Substitutions in a minibinder against aspartate 1-decarboxylase

The binder covers a patch of β-strands and adjoining loops on aspartate 1-decarboxylase from Bacteroidota, where aromatic and aliphatic side chains lie among charged ones. All structures and outcomes here are predictions from models, untested by experiment.

Target sequence: MHHNILKAKIHTVRVTEANVKYKGSITIDEDLLDAAKIKKYEQLYINNASNGSRIMTYVLPGKRGSGEVCMNGGAALHAKEGDIVHVLAFCSLSDEELDKHIPLVVFTDENNHIESIEEYL

Starting binder, 64 residues: SMKIQEVLDRTENETLKRVARILLANGIEDIAQFAEKDPEAKKMGISKQETVAFFDFAFELQQQ

Computed backbone of the complex, before any changes:
């Protein structure tokens, strides 16, 4: 049996741009994606702590070291520049994999740069 | 935005009750305010792990 399980979170990034005219997605600094082991085009949930919304979209890599978090297209209808969001990534695990699985949390500073990577216990 | 008092009232988790009480004592009344004060949570005696767990619970309540 396979289960859809939390793989990683990126905790408290600030939205740097919201543009409804772009194709629907979220663009995230590729350094953050690497730290969370998130791949280009992966499906993500975005929890907006500033307004309480939760959306689902896919990810595009942003310029490394930029701290970019851009809400594009339909995603931009649920966020604005300066909003604080949490990024959630999921994976499919078998029963055997589940017992050894520990999600990661990427903590960021006020500029969306990596501060630490910790296990979610 | 979800009120900290509502989290306190609805959780059965003693750790989350403690976190909610600390937030209220520091004048933080809702999730948006806590999100802004997240970098200061350790000074209030709230660990990074406790912060993540608190937001996870709060968002789950909003999905009901």
């Amino acid at each position: 049996m396979h289960h859809n399980i939390l793989k990683a979170k990126i905790h408290t990034v600030r939205v740097t741009e919201a543009n409804v005219k772009y194709k629907g997605s979220i663009t995230i600094d590729e350094d953050l994606l690497d730290a969370a082991k998130i791949k280009k085009y992966e499906q993500l949930y975005i929890n907006n702590a500033s307004n309480g919304s939760r959306i689902m979209t896919y990810v595009l890599p942003g310029k490394r070291g930029s701290g970019e978090v851009c809400m594009n297209g339909g995603a931009a209808l649920h966020a604005k520049e300066g909003d604080i969001v949490h990024v959630l990534a999921f994976c499919s695990l078998s029963d055997e994999e589940l017992d050894k699985h520990i999600p990661l949390v990427v903590f960021t500073d006020e500029n969306n740069h990596i501060e630490s990577i910790e296990e979610y216990l | 935005s979800m009120k900290i008092q509502e989290v306190l009232d609805r959780t059965e988790n003693e750790t989350l009750k403690r976190v909610a009480r600390i937030l209220l004592a520091n004048g933080i009344e809702d999730i948006a305010q806590f999100a802004e004060k997240d970098p200061e949570a350790k000074k209030m005696g709230i660990s990074k792990q406790e912060t993540v767990a608190f937001f996870d619970f709060a968002f789950e309540l909003q999905q009901q």

At the start, binder helix 4 runs across the strands, from K48 on target F107 to Q63 on target R54. Helix 3 meets target R14, A49, S50 and I84, and the loop between these helices reaches target H11 and T12. Each mutant is built on and compared with the reference, the best design so far.

1. With K48→W, computed binding goes down. The lysine rests on target F107, hydrogen-bonds to S116 and pairs with E118. Tryptophan instead meets target I84, D109, E110 and the T108 backbone, with the binder in a different pose, suggesting that the bulky, neutral ring fits the original site poorly.

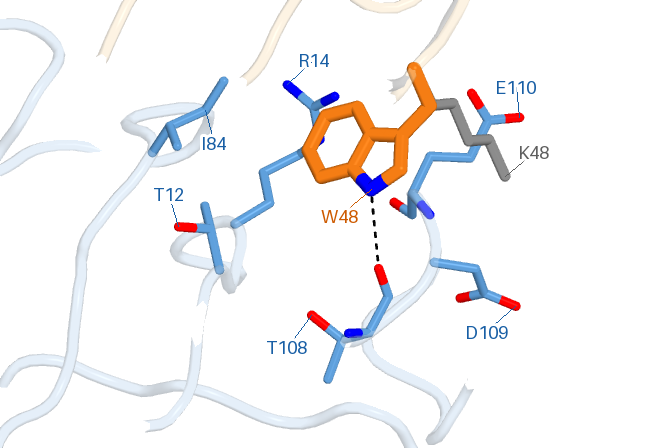
K48→W near target I84, T108, D109 and E110, with the old binder laid onto the new pose, the old side chain gray, the new one orange and target residues blue. Only one of the repeated predictions is pictured each time, with dashes for its possible hydrogen bonds; the description keeps to bonds found in a majority of the models.

2. I31→M leaves computed binding about level, and the reference stays. In helix 3, isoleucine lies against target A49, whereas methionine only grazes it. Binder A35 picks up contact with A49, which may compensate.

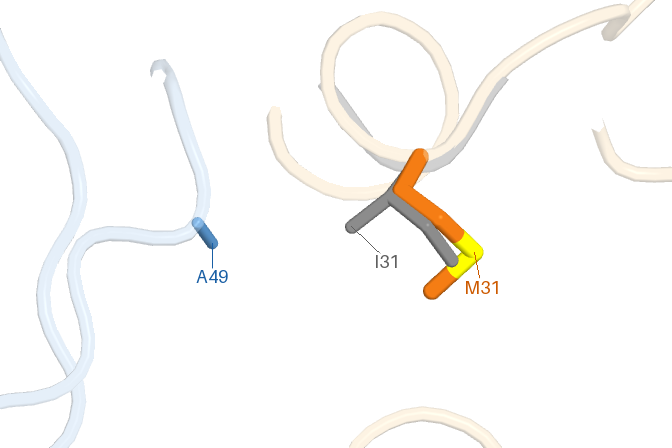
I31→M beside target A49.

3. The A32→L mutant underperforms in silico. Both side chains touch target S50 from helix 3, but binder E36 loses its salt bridge to target R14, even as binder D38 gains a hydrogen bond to target T12. The larger leucine may nudge the helix out of position.

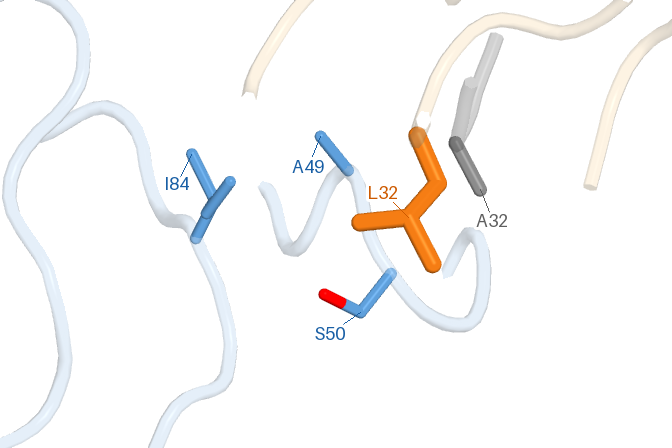
A32→L with target A49, S50 and I84.

4. P39→H is superior by the score and becomes the reference. The loop proline has no lasting target contact, while histidine hydrogen-bonds to the backbone of target T108 and lies against D109 and E110, plausibly anchoring the loop. Binder D38 and Q49 also gain hydrogen bonds, to target T12 and E118 respectively, although binder E36 and Q63 lose some packing.

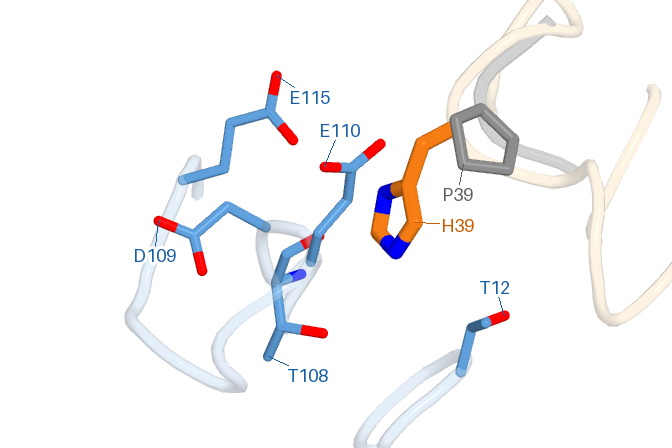
P39→H with target T108, D109 and E110.

5. H39→Y performs about equally in silico, so histidine stays. Tyrosine keeps only the contact with target E110, giving up D109 and the T108 hydrogen bond. That bond alone therefore seems not to explain histidine's advantage over proline.

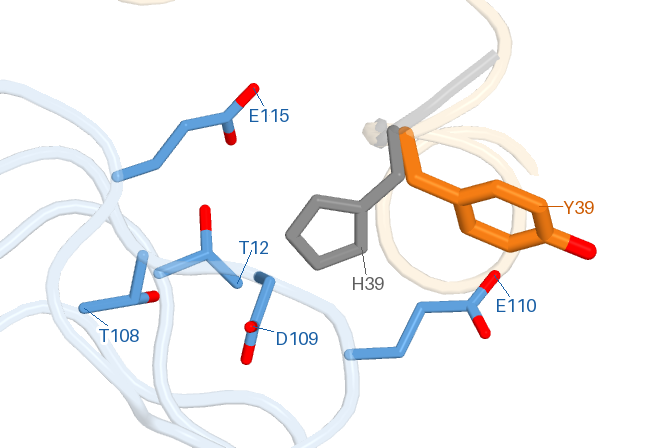
H39→Y with target T108, D109 and E110.

6. Computed binding goes down with K48→P. In this reference, the lysine pairs with target E115 and hydrogen-bonds to S116; proline retains only the packing on F107. Binder Q49 also lets go of target E118 and L121. Proline has neither a charge nor a backbone NH, and may unsettle this part of helix 4.

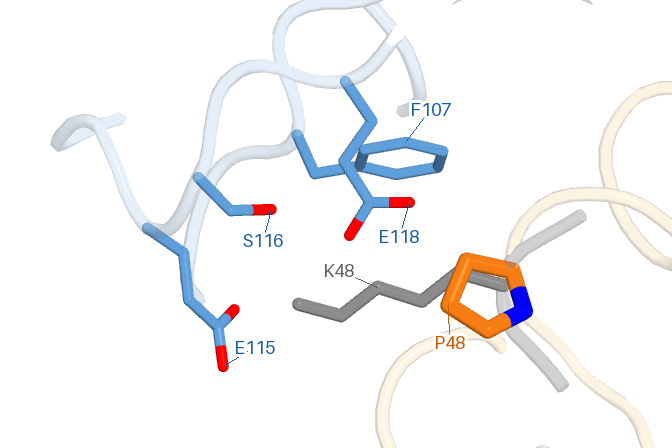
K48→P with target F107, E115, S116 and E118.

7. H39→Y + Q49→R + V52→A is inferior by the score. Tyrosine again keeps only target E110. On helix 4, arginine still touches target L121 but lacks glutamine's hydrogen bonds to E118 and the E119 backbone. Alanine meets target H11, F107 and Y120 as valine does, with less surface to bury. Either helix change could be costly, but neither is tested alone.

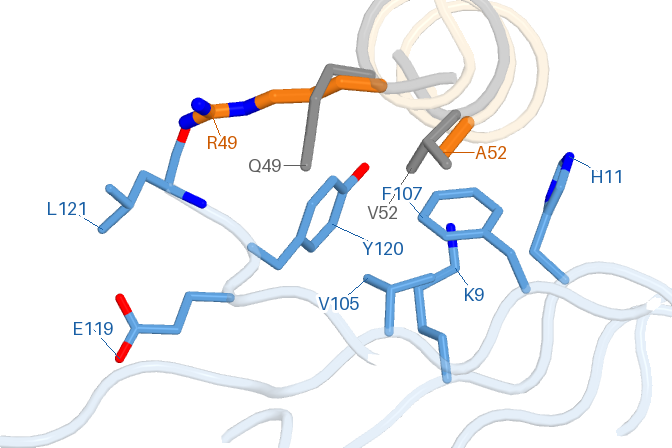
Q49→R and V52→A with target H11, F107, E119, Y120 and L121.

8. E36→I + H39→Y + Q63→F underperforms in silico. At position 36 in helix 3, the salt bridge to target R14 gives way to a backbone hydrogen bond, and the tyrosine merely brushes target R14 and E110. Phenylalanine, at the end of helix 4, settles onto target G52, S53 and R54. Its packing apparently cannot offset the polar losses, though the individual effects are unresolved.

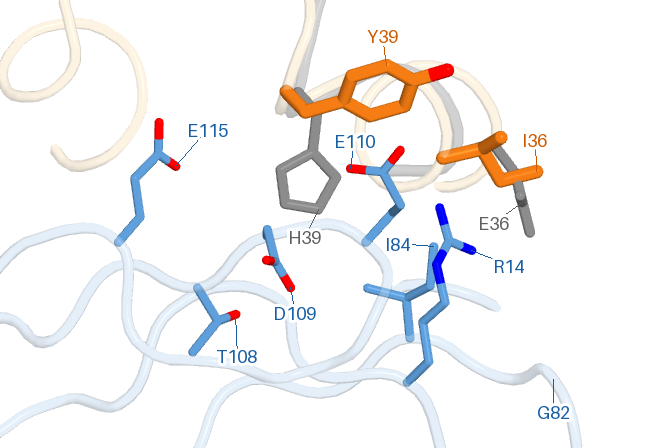
E36→I and H39→Y with target R14, I84, T108 and E110.

9. With A35→S + Q62→M + Q63→F, computed binding goes down. Serine keeps alanine's contact with target I84. Where the helix 4 glutamines hardly reach the target, methionine rests on its G52 and phenylalanine on its N47, G52, S53 and R54. The contacts grow, so they do not explain the decline.

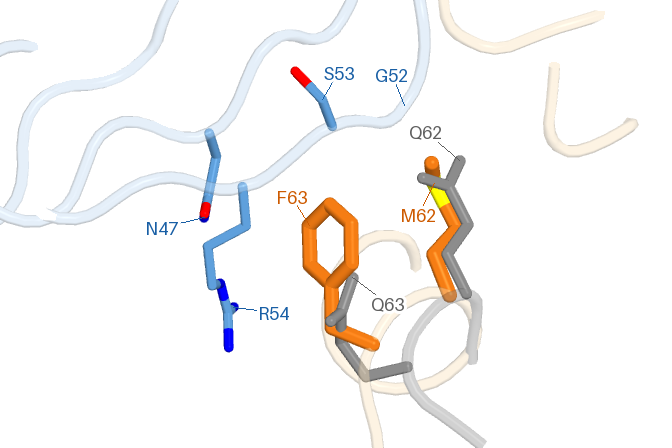
Q62→M and Q63→F with target N47, G52, S53 and R54.

10. K48→R outperforms the reference in silico and is carried forward. Arginine preserves the packing on target F107 and the salt bridge to E115, without lysine's hydrogen bond to S116, and binder Q63 regains target R54. The longer side chain and broad guanidinium group may span the aromatic and acidic partners more comfortably.

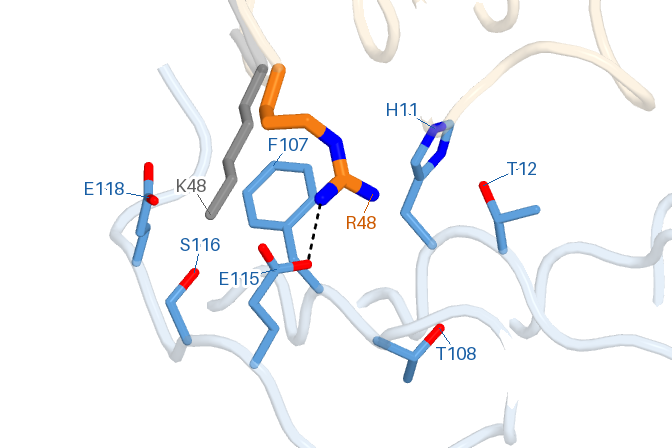
K48→R with target F107, E115 and S116.

11. A32→L, now alongside binder H39 and R48, is far inferior by the score. Leucine still touches target S50, and binder E36 again loses its salt bridge to target R14. Binder Q49 also parts from target E118 and L121. Gains elsewhere, including a hydrogen bond from binder R48 to target S116, appear insufficient.

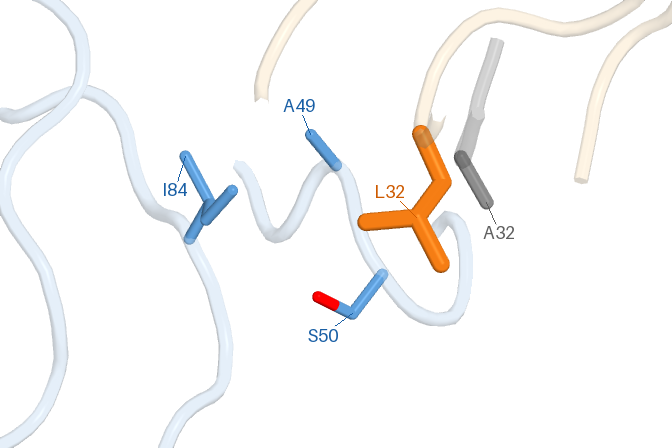
A32→L beside target A49, S50 and I84.

12. A32→V sends computed binding sharply down. Valine keeps the contact with target S50, but the same interactions of binder E36 and Q49 disappear. Since helix-friendly leucine and β-branched valine behave alike, size is the likely problem at this close approach.

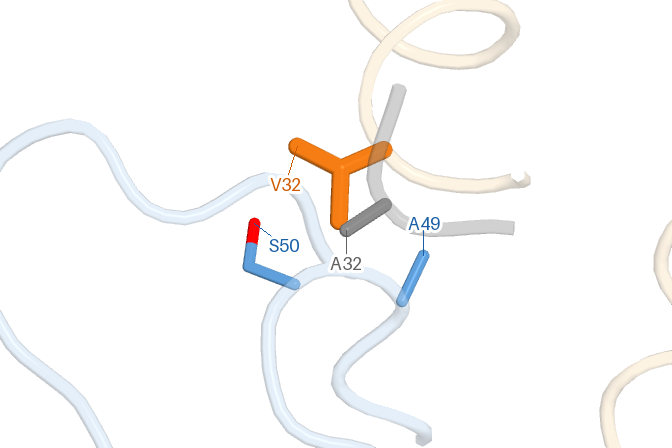
A32→V with target A49 and S50.

13. F59→R underperforms by a wide margin in silico. The helix 4 phenylalanine lies across target N47, N48, A49 and G52. The mutant cannot be placed reliably, so its contacts are unknown. Losing a flat, nonpolar ring and bringing positive charge near target K9 and R54 could both contribute.

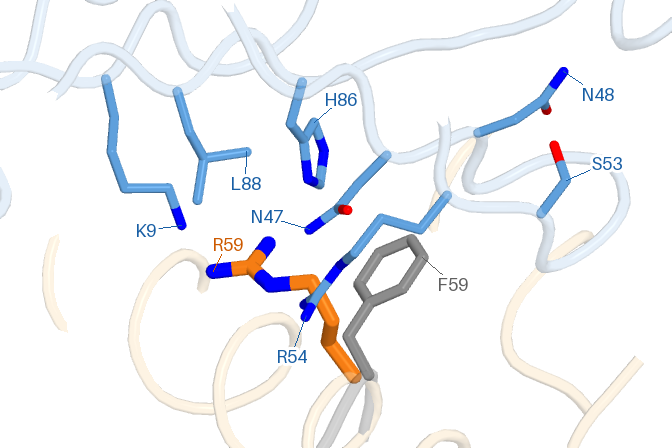
F59→R, laid onto the earlier design's pose, with target K9, N47, N48 and R54.

14. Computed binding goes down steeply with A35→M. Alanine sits against target I84, and methionine reaches A49 as well. Other packing is mostly gained, although binder Q63 leaves target R54. The contacts offer no clear explanation; crowding beneath helix 3 is one possibility.

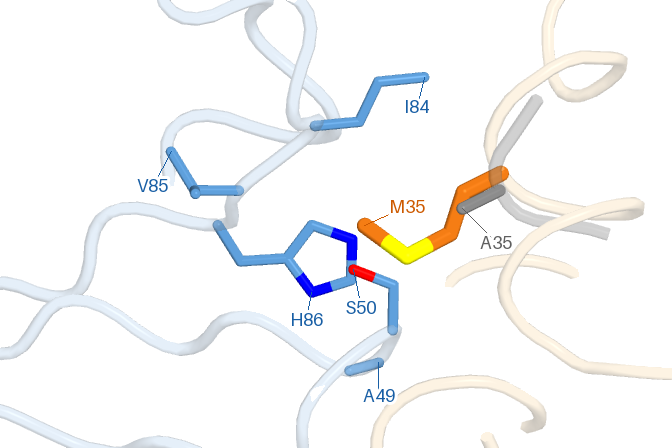
A35→M with target A49, S50, I84 and H86.

15. I31→R is superior by the score and joins the reference. Isoleucine by now only skims target A49, and arginine makes similarly light contact with A49, N51 and G52. Farther away, binder H39 now hydrogen-bonds to the backbones of both target T108 and D109, and binder Q49 gains target F107, while binder D38 and Q63 lose interactions. The benefit may be indirect.

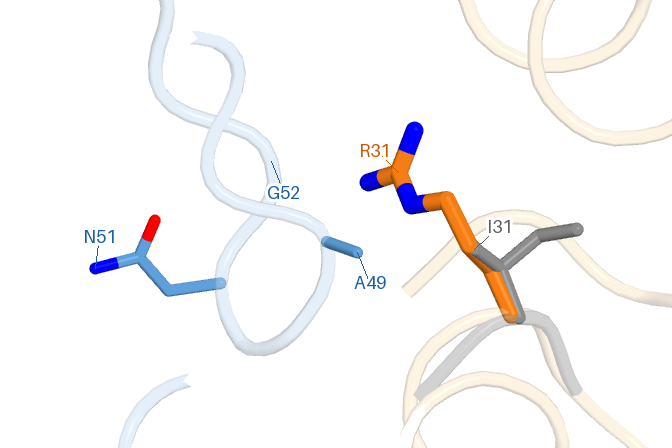
I31→R with target A49, N51 and G52.

16. R48→T is far inferior by the score. In this reference, arginine hydrogen-bonds to the backbones of target H11 and T108, besides covering F107 and pairing with E115. Threonine keeps F107 and finds a hydrogen bond to target E118, but seems too short to reach the backbone partners and has no charge for the salt bridge.

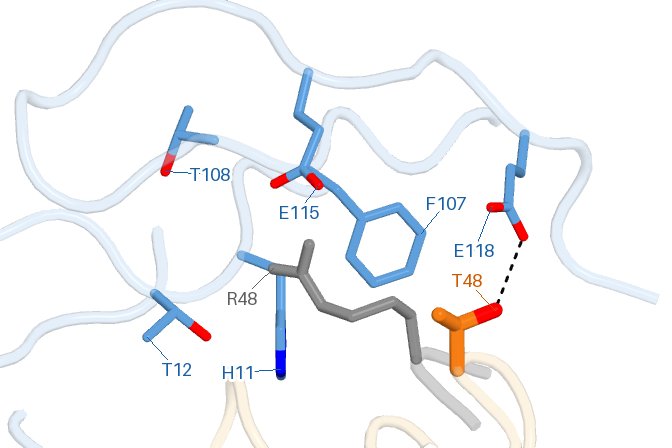
R48→T with target H11, F107, T108, E115 and E118.

17. R48→L underperforms heavily in silico. Leucine retains the packing on target F107 but none of arginine's polar interactions, and binder H39 loses its bond to the target D109 backbone, as it does with threonine. Hydrophobic contact alone appears inadequate here.

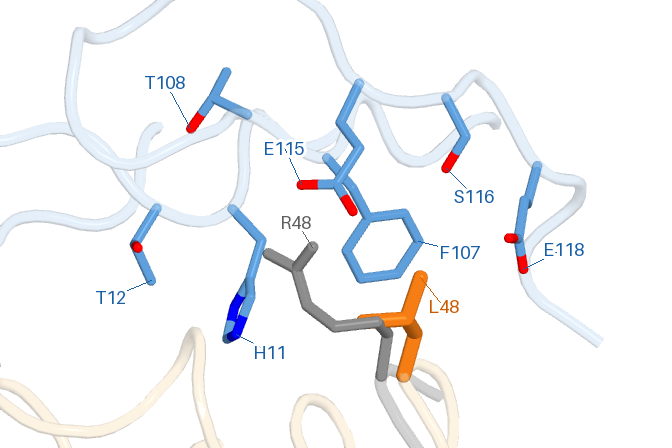
R48→L with target H11, F107, T108 and E115.

18. With D38→E + A41→L + T51→S, computed binding goes up, and all three are kept. In the loop, glutamate preserves aspartate's hydrogen bond to target H11 and its contact with T12, while position 41 has no persistent target contact either way. On helix 4, serine packs against and hydrogen-bonds to target H11, which threonine scarcely touches. That bond is a plausible contributor, but no mutant isolates it.

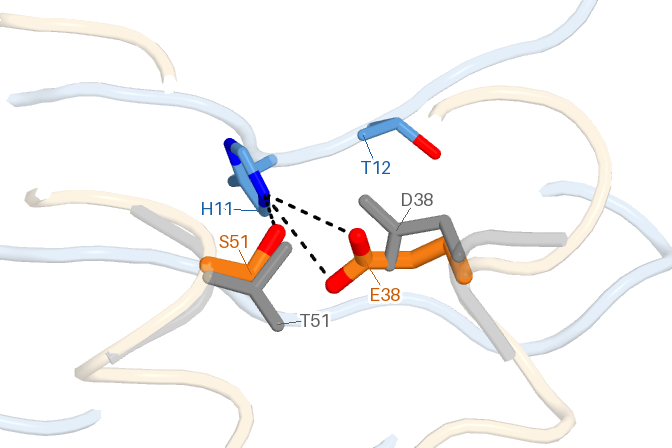
D38→E and T51→S with target H11 and T12.

The last mutant is the best overall, carrying I31→R + D38→E + P39→H + A41→L + K48→R + T51→S. It far outperforms the starting design in silico, and its interface is predicted with confidence.

Final binder: SMKIQEVLDRTENETLKRVARILLANGIEDRAQFAEKEHELKKMGISRQESVAFFDFAFELQQQ

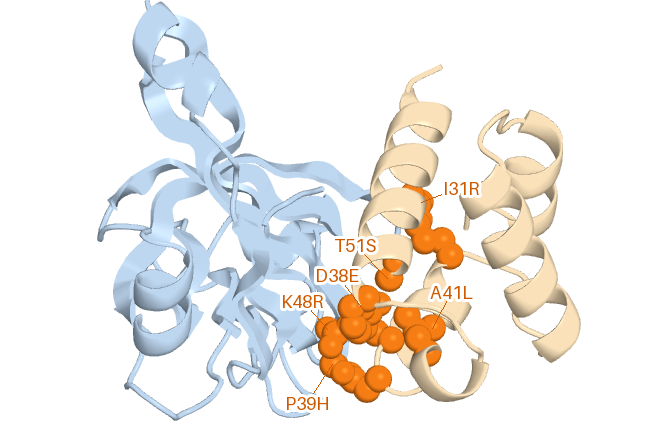
The final complex, with the target pale blue, the binder pale orange and side chains that differ from the start as orange spheres.

Against this target, the predictions favor a helix 4 that combines nonpolar packing with specific polar contacts. Binder V52 and F55 cover target H11, F107, Y120 and H86, and an aromatic F59 covers target N47 to A49 and G52. Position 48 does best as arginine, which joins packing on target F107 to a salt bridge and backbone hydrogen bonds. Binder Q49 hydrogen-bonds to target E118 and E119, and the acidic binder residues E36 and D56 pair with target R14 and K9, though none of the three is tested alone.

Around this core, the predictions favor histidine or tyrosine over proline at binder position 39, arginine at 31 and, more tentatively, hydrogen-bonding partners for target H11 at 38 and 51. Positions 32 and 35 do best as alanine. The changes to avoid are added bulk at those two sites, an uncharged residue at 48 and arginine in place of F59.